# Designing a minibinder against galactoside O-acetyltransferase

The target is galactoside O-acetyltransferase: MRRIERFPSPGEKNSMQYFSRIVGLPRLSFNFLILSFCRYLPWLGLKNWLYRRLLNVQIGKNVSVGLMAMFDVFFPQLISIGENSIIGYNATVLTHEFLVREYRKGRVEIGRGVVIGNSTVILPGVSIGDGAVVGACSLVNKDIPAGVLAAGVPARVIRVLKDED

The starting binder is: STRDRLLAYAIDAYRDEYQDYDVSEAELRAKGEKALAVVAAKAAKKGLDEDEFFVYSTNELDDYIDAEFQ

The two are predicted to dock like this:
Amino acid sequence: MRRIERFPSPGEKNSMQYFSRIVGLPRLSFNFLILSFCRYLPWLGLKNWLYRRLLNVQIGKNVSVGLMAMFDVFFPQLISIGENSIIGYNATVLTHEFLVREYRKGRVEIGRGVVIGNSTVILPGVSIGDGAVVGACSLVNKDIPAGVLAAGVPARVIRVLKDED
Amino acid sequence: STRDRLLAYAIDAYRDEYQDYDVSEAELRAKGEKALAVVAAKAAKKGLDEDEFFVYSTNELDDYIDAEFQ
């Protein structure tokens, strides 16, 4: 399914109420400010430098992150994106989930030459293979094989892509 | 080969489901081979080319494995 770690809520409240025990407020506030700035920064090179240096996102050469894309505020360092990939407008890449009884944490690995369609959500703990294309408005809740088109809620494999596609 | 990709996909999916358990790689492979055998038998009835077989079988493996852990 997904490669996730589960952590029980430390008390009777939902897990989000204990968020400061997971990542301290100074680091969380810093992550939020950098991510918020990057959402509206059209300068692809500078944006990738900020993600890489200040948030420890593993970003390959020539990655294009679209406007209003959002990376996880808690664990942006668990995101890796291979070279030449495109993250579409308003896409969301998550590495944590808060639930009532637990929170979850998982690495996201996006391969080389991947296209993530506009407004797609990627859940924690998935890998997207090299050369895959994920359609717009999709939910990625499991691994996507290399070289395929996948789309939907939840995303399913639609077809194999050829080099001339 | 396409079957090798599907087997690796199935083994990886079982490894993810058993990530909190002490399960050997040999047992994970056996589970993956069983799942792929079931799915491949279903696919054989449909007259699929290699790409269609990969698409169908990937989606069927997801459904098969998900059902096992419901």
């Amino acid at each position: 399914m997904r490669r996730i770690e589960r952590f029980p809520s430390p008390g009777e409240k939902n897990s989000m109420q204990y968020f400061s025990r997971i990542v301290g407020l100074p680091r969380l506030s810093f992550n939020f400010l950098i991510l918020s700035f990057c959402r509206y920064l059209p300068w692809l090179g500078l944006k990738n430098w900020l993600y890489r240096r200040l948030l420890n996102v593993q970003i390959g050469k020539n990655v294009s992150v679209g406007l209003m894309a959002m990376f996880d505020v808690f664990f942006p360092q668990l995101i890796s994106i291979g070279e030449n990939s495109i993250i579409g407008y308003n896409a969301t890449v998550l590495t944590h989930e808060f639930l009532v009884r637990e929170y979850r944490k998982g690495r996201v690995e996006i391969g080389r030459g991947v296209v993530i369609g506009n407004s797609t959500v990627i859940l924690p703990g998935v890998s997207i293979g090299d050369g895959a294309v994920v359609g717009a408005c999709s939910l990625v809740n499991k691994d996507i094989p290399a070289g395929v088109l996948a789309a939907g809620v939840p995303a399913r494999v639609i077809r194999v892509l050829k080099d001339e596609d | 080969s396409t079957r090798d990709r599907l087997l690796a996909y199935a083994i990886d999916a079982y490894r993810d489901e058993y990530q909190d358990y002490d399960v050997s790689e040999a047992e994970l492979r056996a589970k993956g081979e069983k799942a792929l055998a079931v799915v491949a038998a279903k696919a054989a009835k449909k007259g699929l080319d290699e790409d269609e077989f990969f698409v169908y079988s990937t989606n069927e493996l997801d459904d098969y494995i998900d059902a096992e852990f419901q």

None of these binders has been made or tested, so all structures and binding effects are predictions.

## 1. Arg5Leu and Asp51Val

Binder Arg5, in helix 1, hydrogen-bonds to the backbone of target Ala146. Binder Asp51, in helix 3, touches target Val160 and forms a salt bridge with target Lys162. What happens when both become hydrophobic?

Result: The modelled interface deteriorates sharply, and the starting design remains the template for further changes. No reliable pose emerges, plausibly because neither new side chain can make those polar contacts.

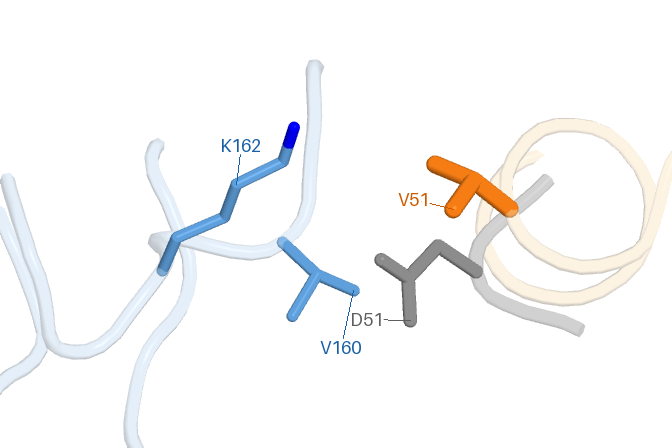
Asp51Val, with the old side chain gray, the new one orange, and target Val160 and Lys162 blue. Each close-up shows one of several predicted models, with close polar atoms joined by dashes; the discussion ignores those that don't recur across predictions.

## 2. Lys46Leu and Tyr56Phe

Neither Lys46 in the binder's helix 2 nor Tyr56 in helix 3 steadily touches the target. Does making them less polar matter?

Result: The modelled interface improves, and this candidate becomes the template. The new residues also lack steady target contacts, so the contacts do not explain the gain.

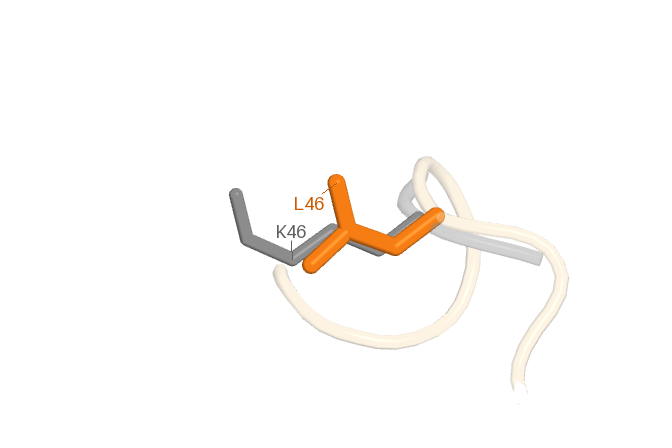
Lys46Leu, with no target residue close enough to draw.

## 3. Asp16Trp and Asn59Ile

Binder Asp16, in helix 1, touches target Met1, Arg2 and Arg3, forming a salt bridge with the last while lying near the target's like-charged Asp143. Binder Asn59, in helix 3, touches target Arg156 and hydrogen-bonds to the backbone of target Val157. How do tryptophan and isoleucine fare?

Result: The modelled interface deteriorates greatly, so the template stays. The candidate cannot be placed with confidence, perhaps because it gives up both a charge pair and a hydrogen bond.

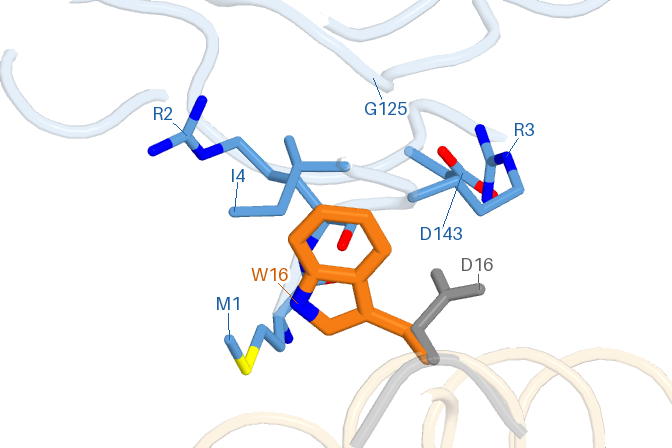
Asp16Trp overlaid on the template's pose, near target Met1, Arg2, Arg3 and Asp143.

## 4. Asp16Tyr and Gln19Leu

Binder Asp16 pairs with target Arg3. Gln19, in a binder loop, touches that arginine and hydrogen-bonds to the backbone of target Arg2 and Ile4. What do tyrosine and leucine do here?

Result: Both are dropped, as the modelled interface deteriorates severely. Tyr16 rests against target Arg3 without a salt bridge, and Leu19 loses steady contact. These losses probably outweigh a new contact between binder Thr58 and target Pro145.

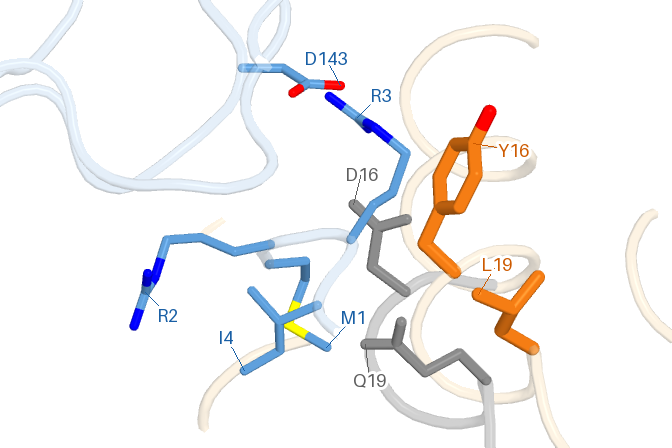
Asp16Tyr and Gln19Leu beside target Met1 through Ile4 and Asp143.

## 5. Tyr9His and Asn59Arg

Binder Tyr9, in helix 1, lies against target Pro145, while binder Asn59 bonds to the backbone of target Val157. What follows from a smaller ring and a long, positive side chain?

Result: The modelled interface deteriorates markedly, and neither change is kept. There is no dependable pose. Repulsion between Arg59 and target Arg156 is possible, though His9 could also be responsible.

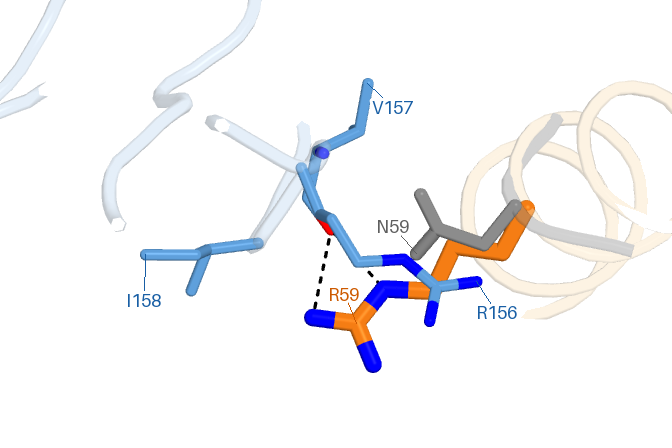
Asn59Arg with target Arg156, Val157 and Ile158.

## 6. Gln19Arg and Phe54Tyr

Binder Gln19 bonds to the target backbone at Arg2 and Ile4, and binder Phe54, in helix 3, sits against target Pro145 and Val148. How are an added charge and hydroxyl received?

Result: The template stands, because the modelled interface deteriorates substantially. Arg19 only grazes those partners, and Tyr54 shifts to target Val160. Binder Asp16 and Thr58 lose contact with target Met1 and Val157, respectively, suggesting a wider disturbance of the fit.

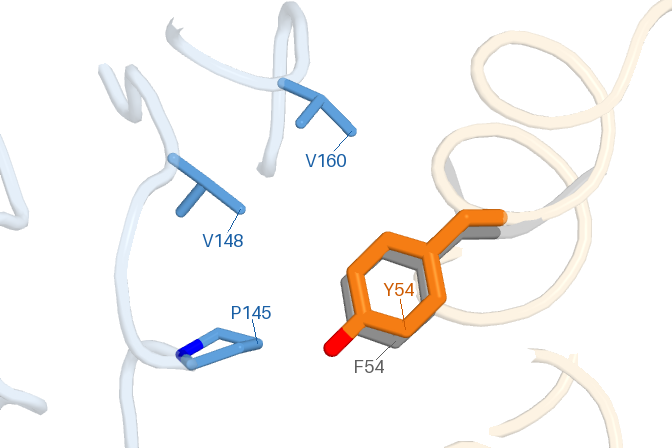
Phe54Tyr with target Pro145, Val148 and Val160.

## 7. Arg5Ala and Asp62Leu

Binder Arg5 bonds to the backbone of target Ala146, and binder Asp62, in helix 3, touches target Lys142. What if both lose their charge?

Result: The modelled interface deteriorates steeply, and the pair is discarded. Ala5 makes no steady contact. Leu62 touches target Met1 and Lys142, and binder Tyr9 gains a hydrogen bond to target Asp143, but these may not offset the lost arginine bond.

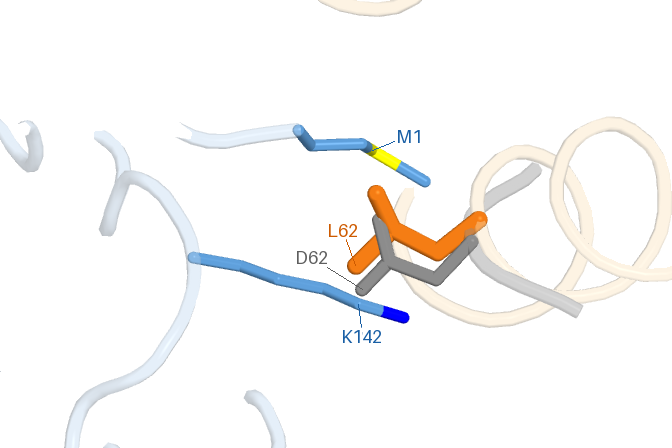
Asp62Leu with target Met1 and Lys142.

## 8. Val38Ile and Asp62Asn

Binder Val38, in helix 2, has no steady target contact, whereas binder Asp62 meets target Lys142. What do a slightly larger hydrophobe and a neutral amide bring?

Result: The modelled interface improves, and both changes join the template. Ile38 stays out of contact, and Asn62 still meets target Lys142. Binder Tyr9 now touches target Asp143 and bonds to its backbone, while binder Thr58 reaches target Pro145. The binder may sit more snugly, though neither change can be credited alone.

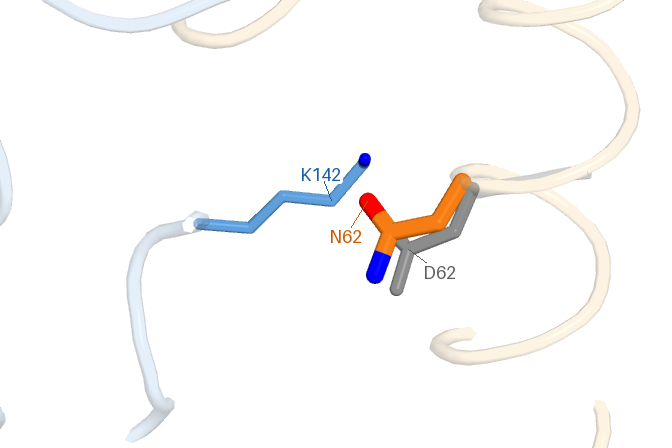
Asp62Asn beside target Lys142.

## 9. Asn59Tyr and Asp66Asn

Binder Asn59 touches target Arg156 and Val157, bonding to the latter's backbone. Further along helix 3, binder Asp66 forms a salt bridge with target Lys142. How do a ring and an amide compare?

Result: A large deterioration of the modelled interface rules this candidate out. Its pose is uncertain. Tyrosine may be too bulky beside the target strand, and Asn66 cannot form a salt bridge.

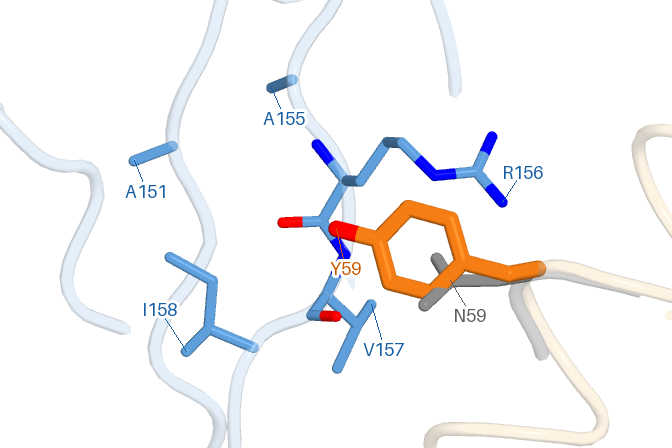
Asn59Tyr overlaid on the template's pose, near target Arg156, Val157 and Ile158.

## 10. Glu27Lys and Lys31Tyr

Binder Glu27 and Lys31 lie in helix 2 without steady target contacts. What comes of reversing one charge and replacing the other with a ring?

Result: This candidate becomes the template, as the modelled interface improves. Neither new residue engages the target, and binder Asp16 stops touching target Arg2. The contacts offer no clear explanation.

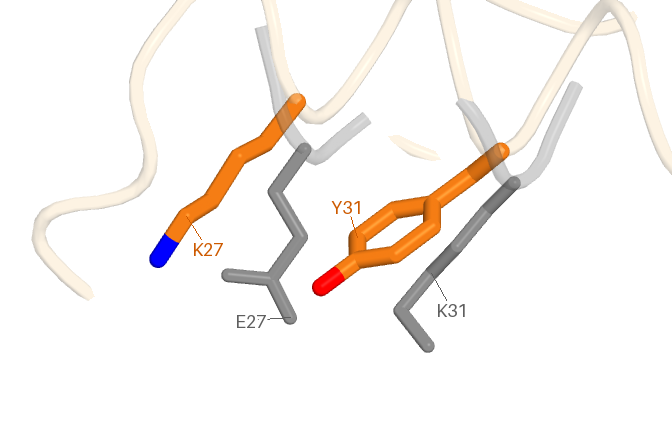
Glu27Lys and Lys31Tyr, with no target residue within drawing range.

## 11. Gln19Asp and Asn62Tyr

Binder Gln19 bonds to the backbone of target Arg2 and Ile4, and binder Asn62 touches target Lys142. What happens with a shorter, acidic residue and a larger, aromatic one?

Result: The modelled interface deteriorates heavily, and the template is retained. Binder Tyr62 and Ile65 gain contact with target Met1, but Asp19 disengages and binder Asp66 loses its salt bridge. Extra packing seems a poor substitute for those polar links.

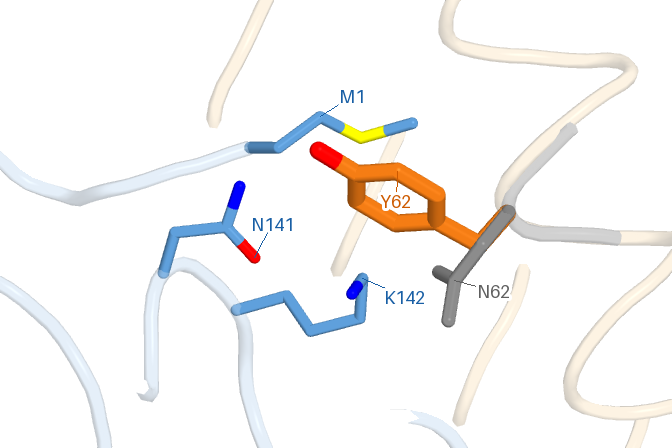
Asn62Tyr with target Met1, Asn141 and Lys142.

## 12. Lys34Glu and Ala41Lys

Binder Lys34 and Ala41, both in helix 2, make no steady target contact. Does rearranging charge here have an effect?

Result: The modelled interface is essentially unchanged, and the template stays. Both positions remain out of contact. Binder Asp16 and Gln19 pick up target Arg2 and Arg3, respectively, without evident benefit.

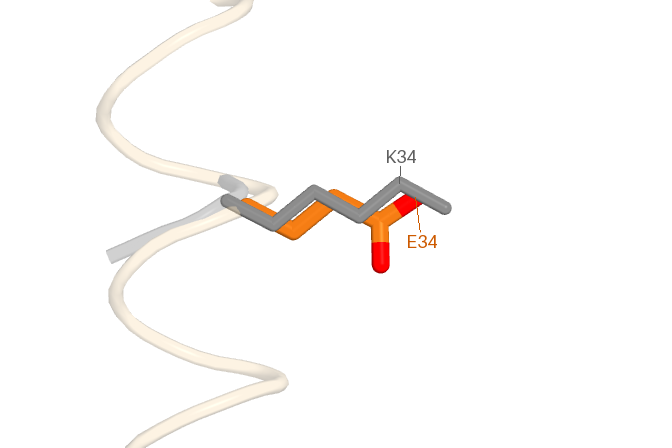
Lys34Glu, with no target residue near enough to show.

## 13. Glu17Arg and Asp63Leu

Binder Glu17, in helix 1, touches target Met1 and bonds to its backbone. Binder Asp63, in helix 3, forms a salt bridge with target Arg156. What if both acids are replaced?

Result: The modelled interface deteriorates sharply, so both acids stay. Arg17 touches target Met1 without the hydrogen bond, and Leu63 has no steady partner. A more positive binder probably suits this arginine-rich site poorly.

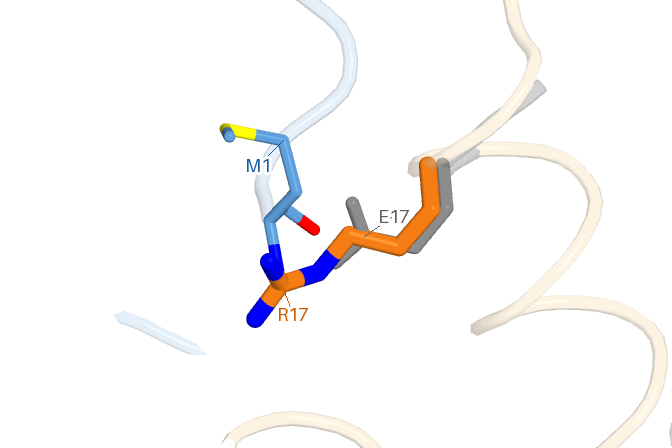
Glu17Arg beside target Met1.

## 14. Glu17Tyr and Gln19Tyr

Binder Glu17 and Gln19 together bond to the backbone of target Met1, Arg2 and Ile4. How does tyrosine fare at both positions?

Result: The modelled interface deteriorates, though not drastically, and the candidate is set aside. Tyr17 touches target Met1 and Tyr19 target Glu5, which may partly compensate for the missing hydrogen bonds.

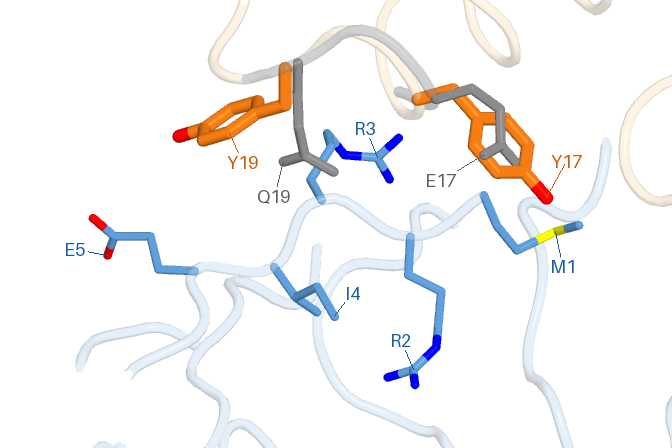
Glu17Tyr and Gln19Tyr with target Met1 through Glu5.

## 15. Arg5Val and Ala13Val

In the binder's helix 1, Arg5 bonds to the backbone of target Ala146, while Ala13 has no steady partner. What does valine do at each?

Result: Neither change survives, as the modelled interface deteriorates greatly. Both valines lack steady target contact. Loss of the arginine's hydrogen bond is a likely cause, consistent with the leucine and alanine candidates.

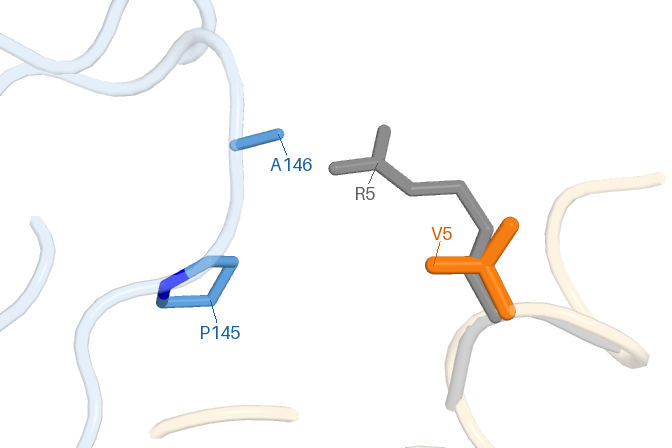
Arg5Val with target Pro145 and Ala146.

## 16. Val55Leu and Asp63Gln

Binder Val55, in helix 3, nestles against target Val157, Ile158 and Arg159, and binder Asp63 pairs with target Arg156. What follows from lengthening both and removing the charge?

Result: The modelled interface deteriorates severely, leaving the template in place. No trustworthy pose is found. Leucine may crowd the strand, and glutamine cannot preserve the salt bridge.

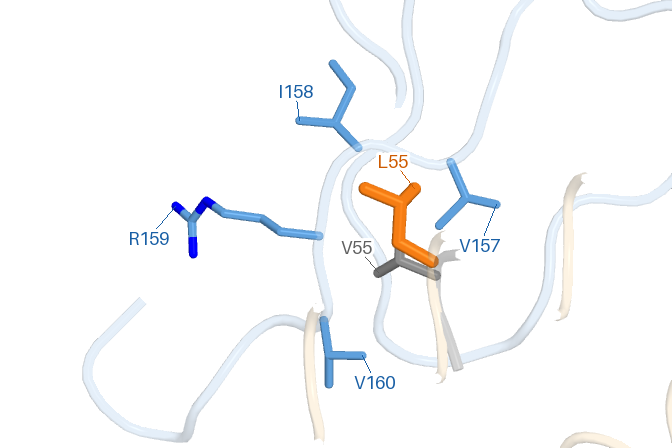
Val55Leu with target Val157 through Val160.

## 17. Phe54Pro and Asn62Tyr

Binder Phe54 covers target Pro145, Val148 and Val160, while binder Asn62 touches target Lys142. How do proline and tyrosine perform?

Result: The candidate is dropped after a large deterioration of the modelled interface, with no convincing pose. Proline removes the aromatic surface and probably distorts helix 3, though Tyr62 may contribute.

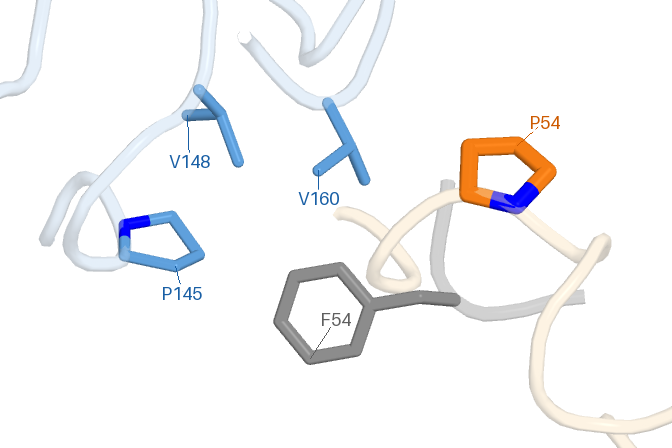
Phe54Pro overlaid on the template's pose, with target Pro145, Val148 and Val160.

## 18. Ser1Asp and Thr58Val

Ser1, at the binder's tip, has no steady target contact. Binder Thr58, in helix 3, touches target Pro145 and Val157. Does adding a charge to one and swapping the other's hydroxyl for a methyl matter?

Result: The modelled interface holds about level, and neither change is adopted. Asp1 stays free and Val58 keeps both partners, suggesting that shape matters more than the hydroxyl. Binder Asp16, Gln19 and Asn62 gain contacts at the target's N-terminus, while binder Phe54 loses target Val160.

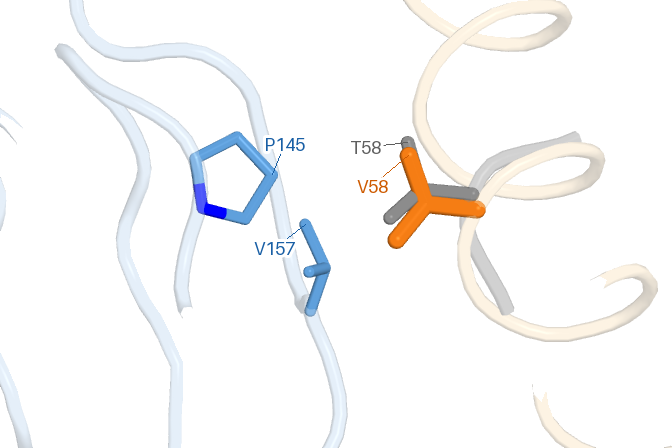
Thr58Val with target Pro145 and Val157.

## The final design and what this target wants

The best design is candidate 10: STRDRLLAYAIDAYRDEYQDYDVSEAKLRAYGEKALAIVAAKAAKLGLDEDEFFVFSTNELNDYIDAEFQ

It carries Glu27Lys, Lys31Tyr, Val38Ile, Lys46Leu, Tyr56Phe and Asp62Asn. Its modelled interface is confidently predicted and greatly improved over the start, although only Asn62 among these steadily touches the target.

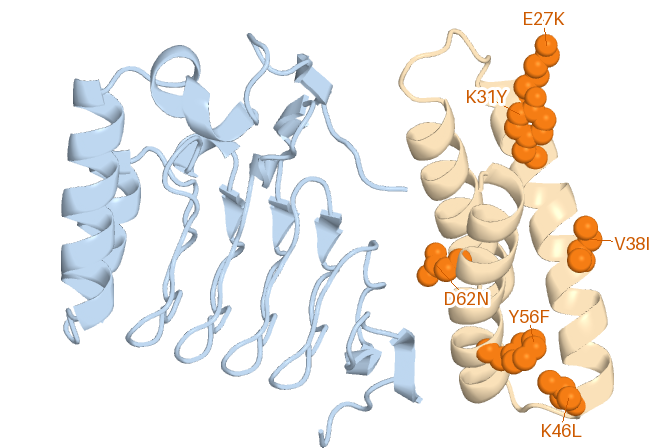
The final complex, with the target pale blue, the binder pale orange and side chains that differ from the start as orange spheres.

The predictions favor polar side chains that reach the target's backbone: binder Arg5 to target Ala146, Tyr9 to target Asp143, Glu17 to target Met1, and Gln19 to target Arg2 and Ile4. They also favor acids facing positive charges, with binder Asp16, Asp51, Asp63 and Asp66 meeting target Arg3, Lys162, Arg156 and Lys142, respectively.

Along the binder's helix 3, they favor aromatic Phe54 on the target's hydrophobic patch, compact Val55 and threonine or valine at 58 against the strand, Asn59 bonding to its backbone, and a small polar residue at 62.

Because changes come in pairs, these individual preferences are inferences. Overall, the predictions favor keeping this network and varying the residues behind it, while avoiding proline in helix 3 and hydrophobic, bulky or positive replacements for the acids and amides that contact the target.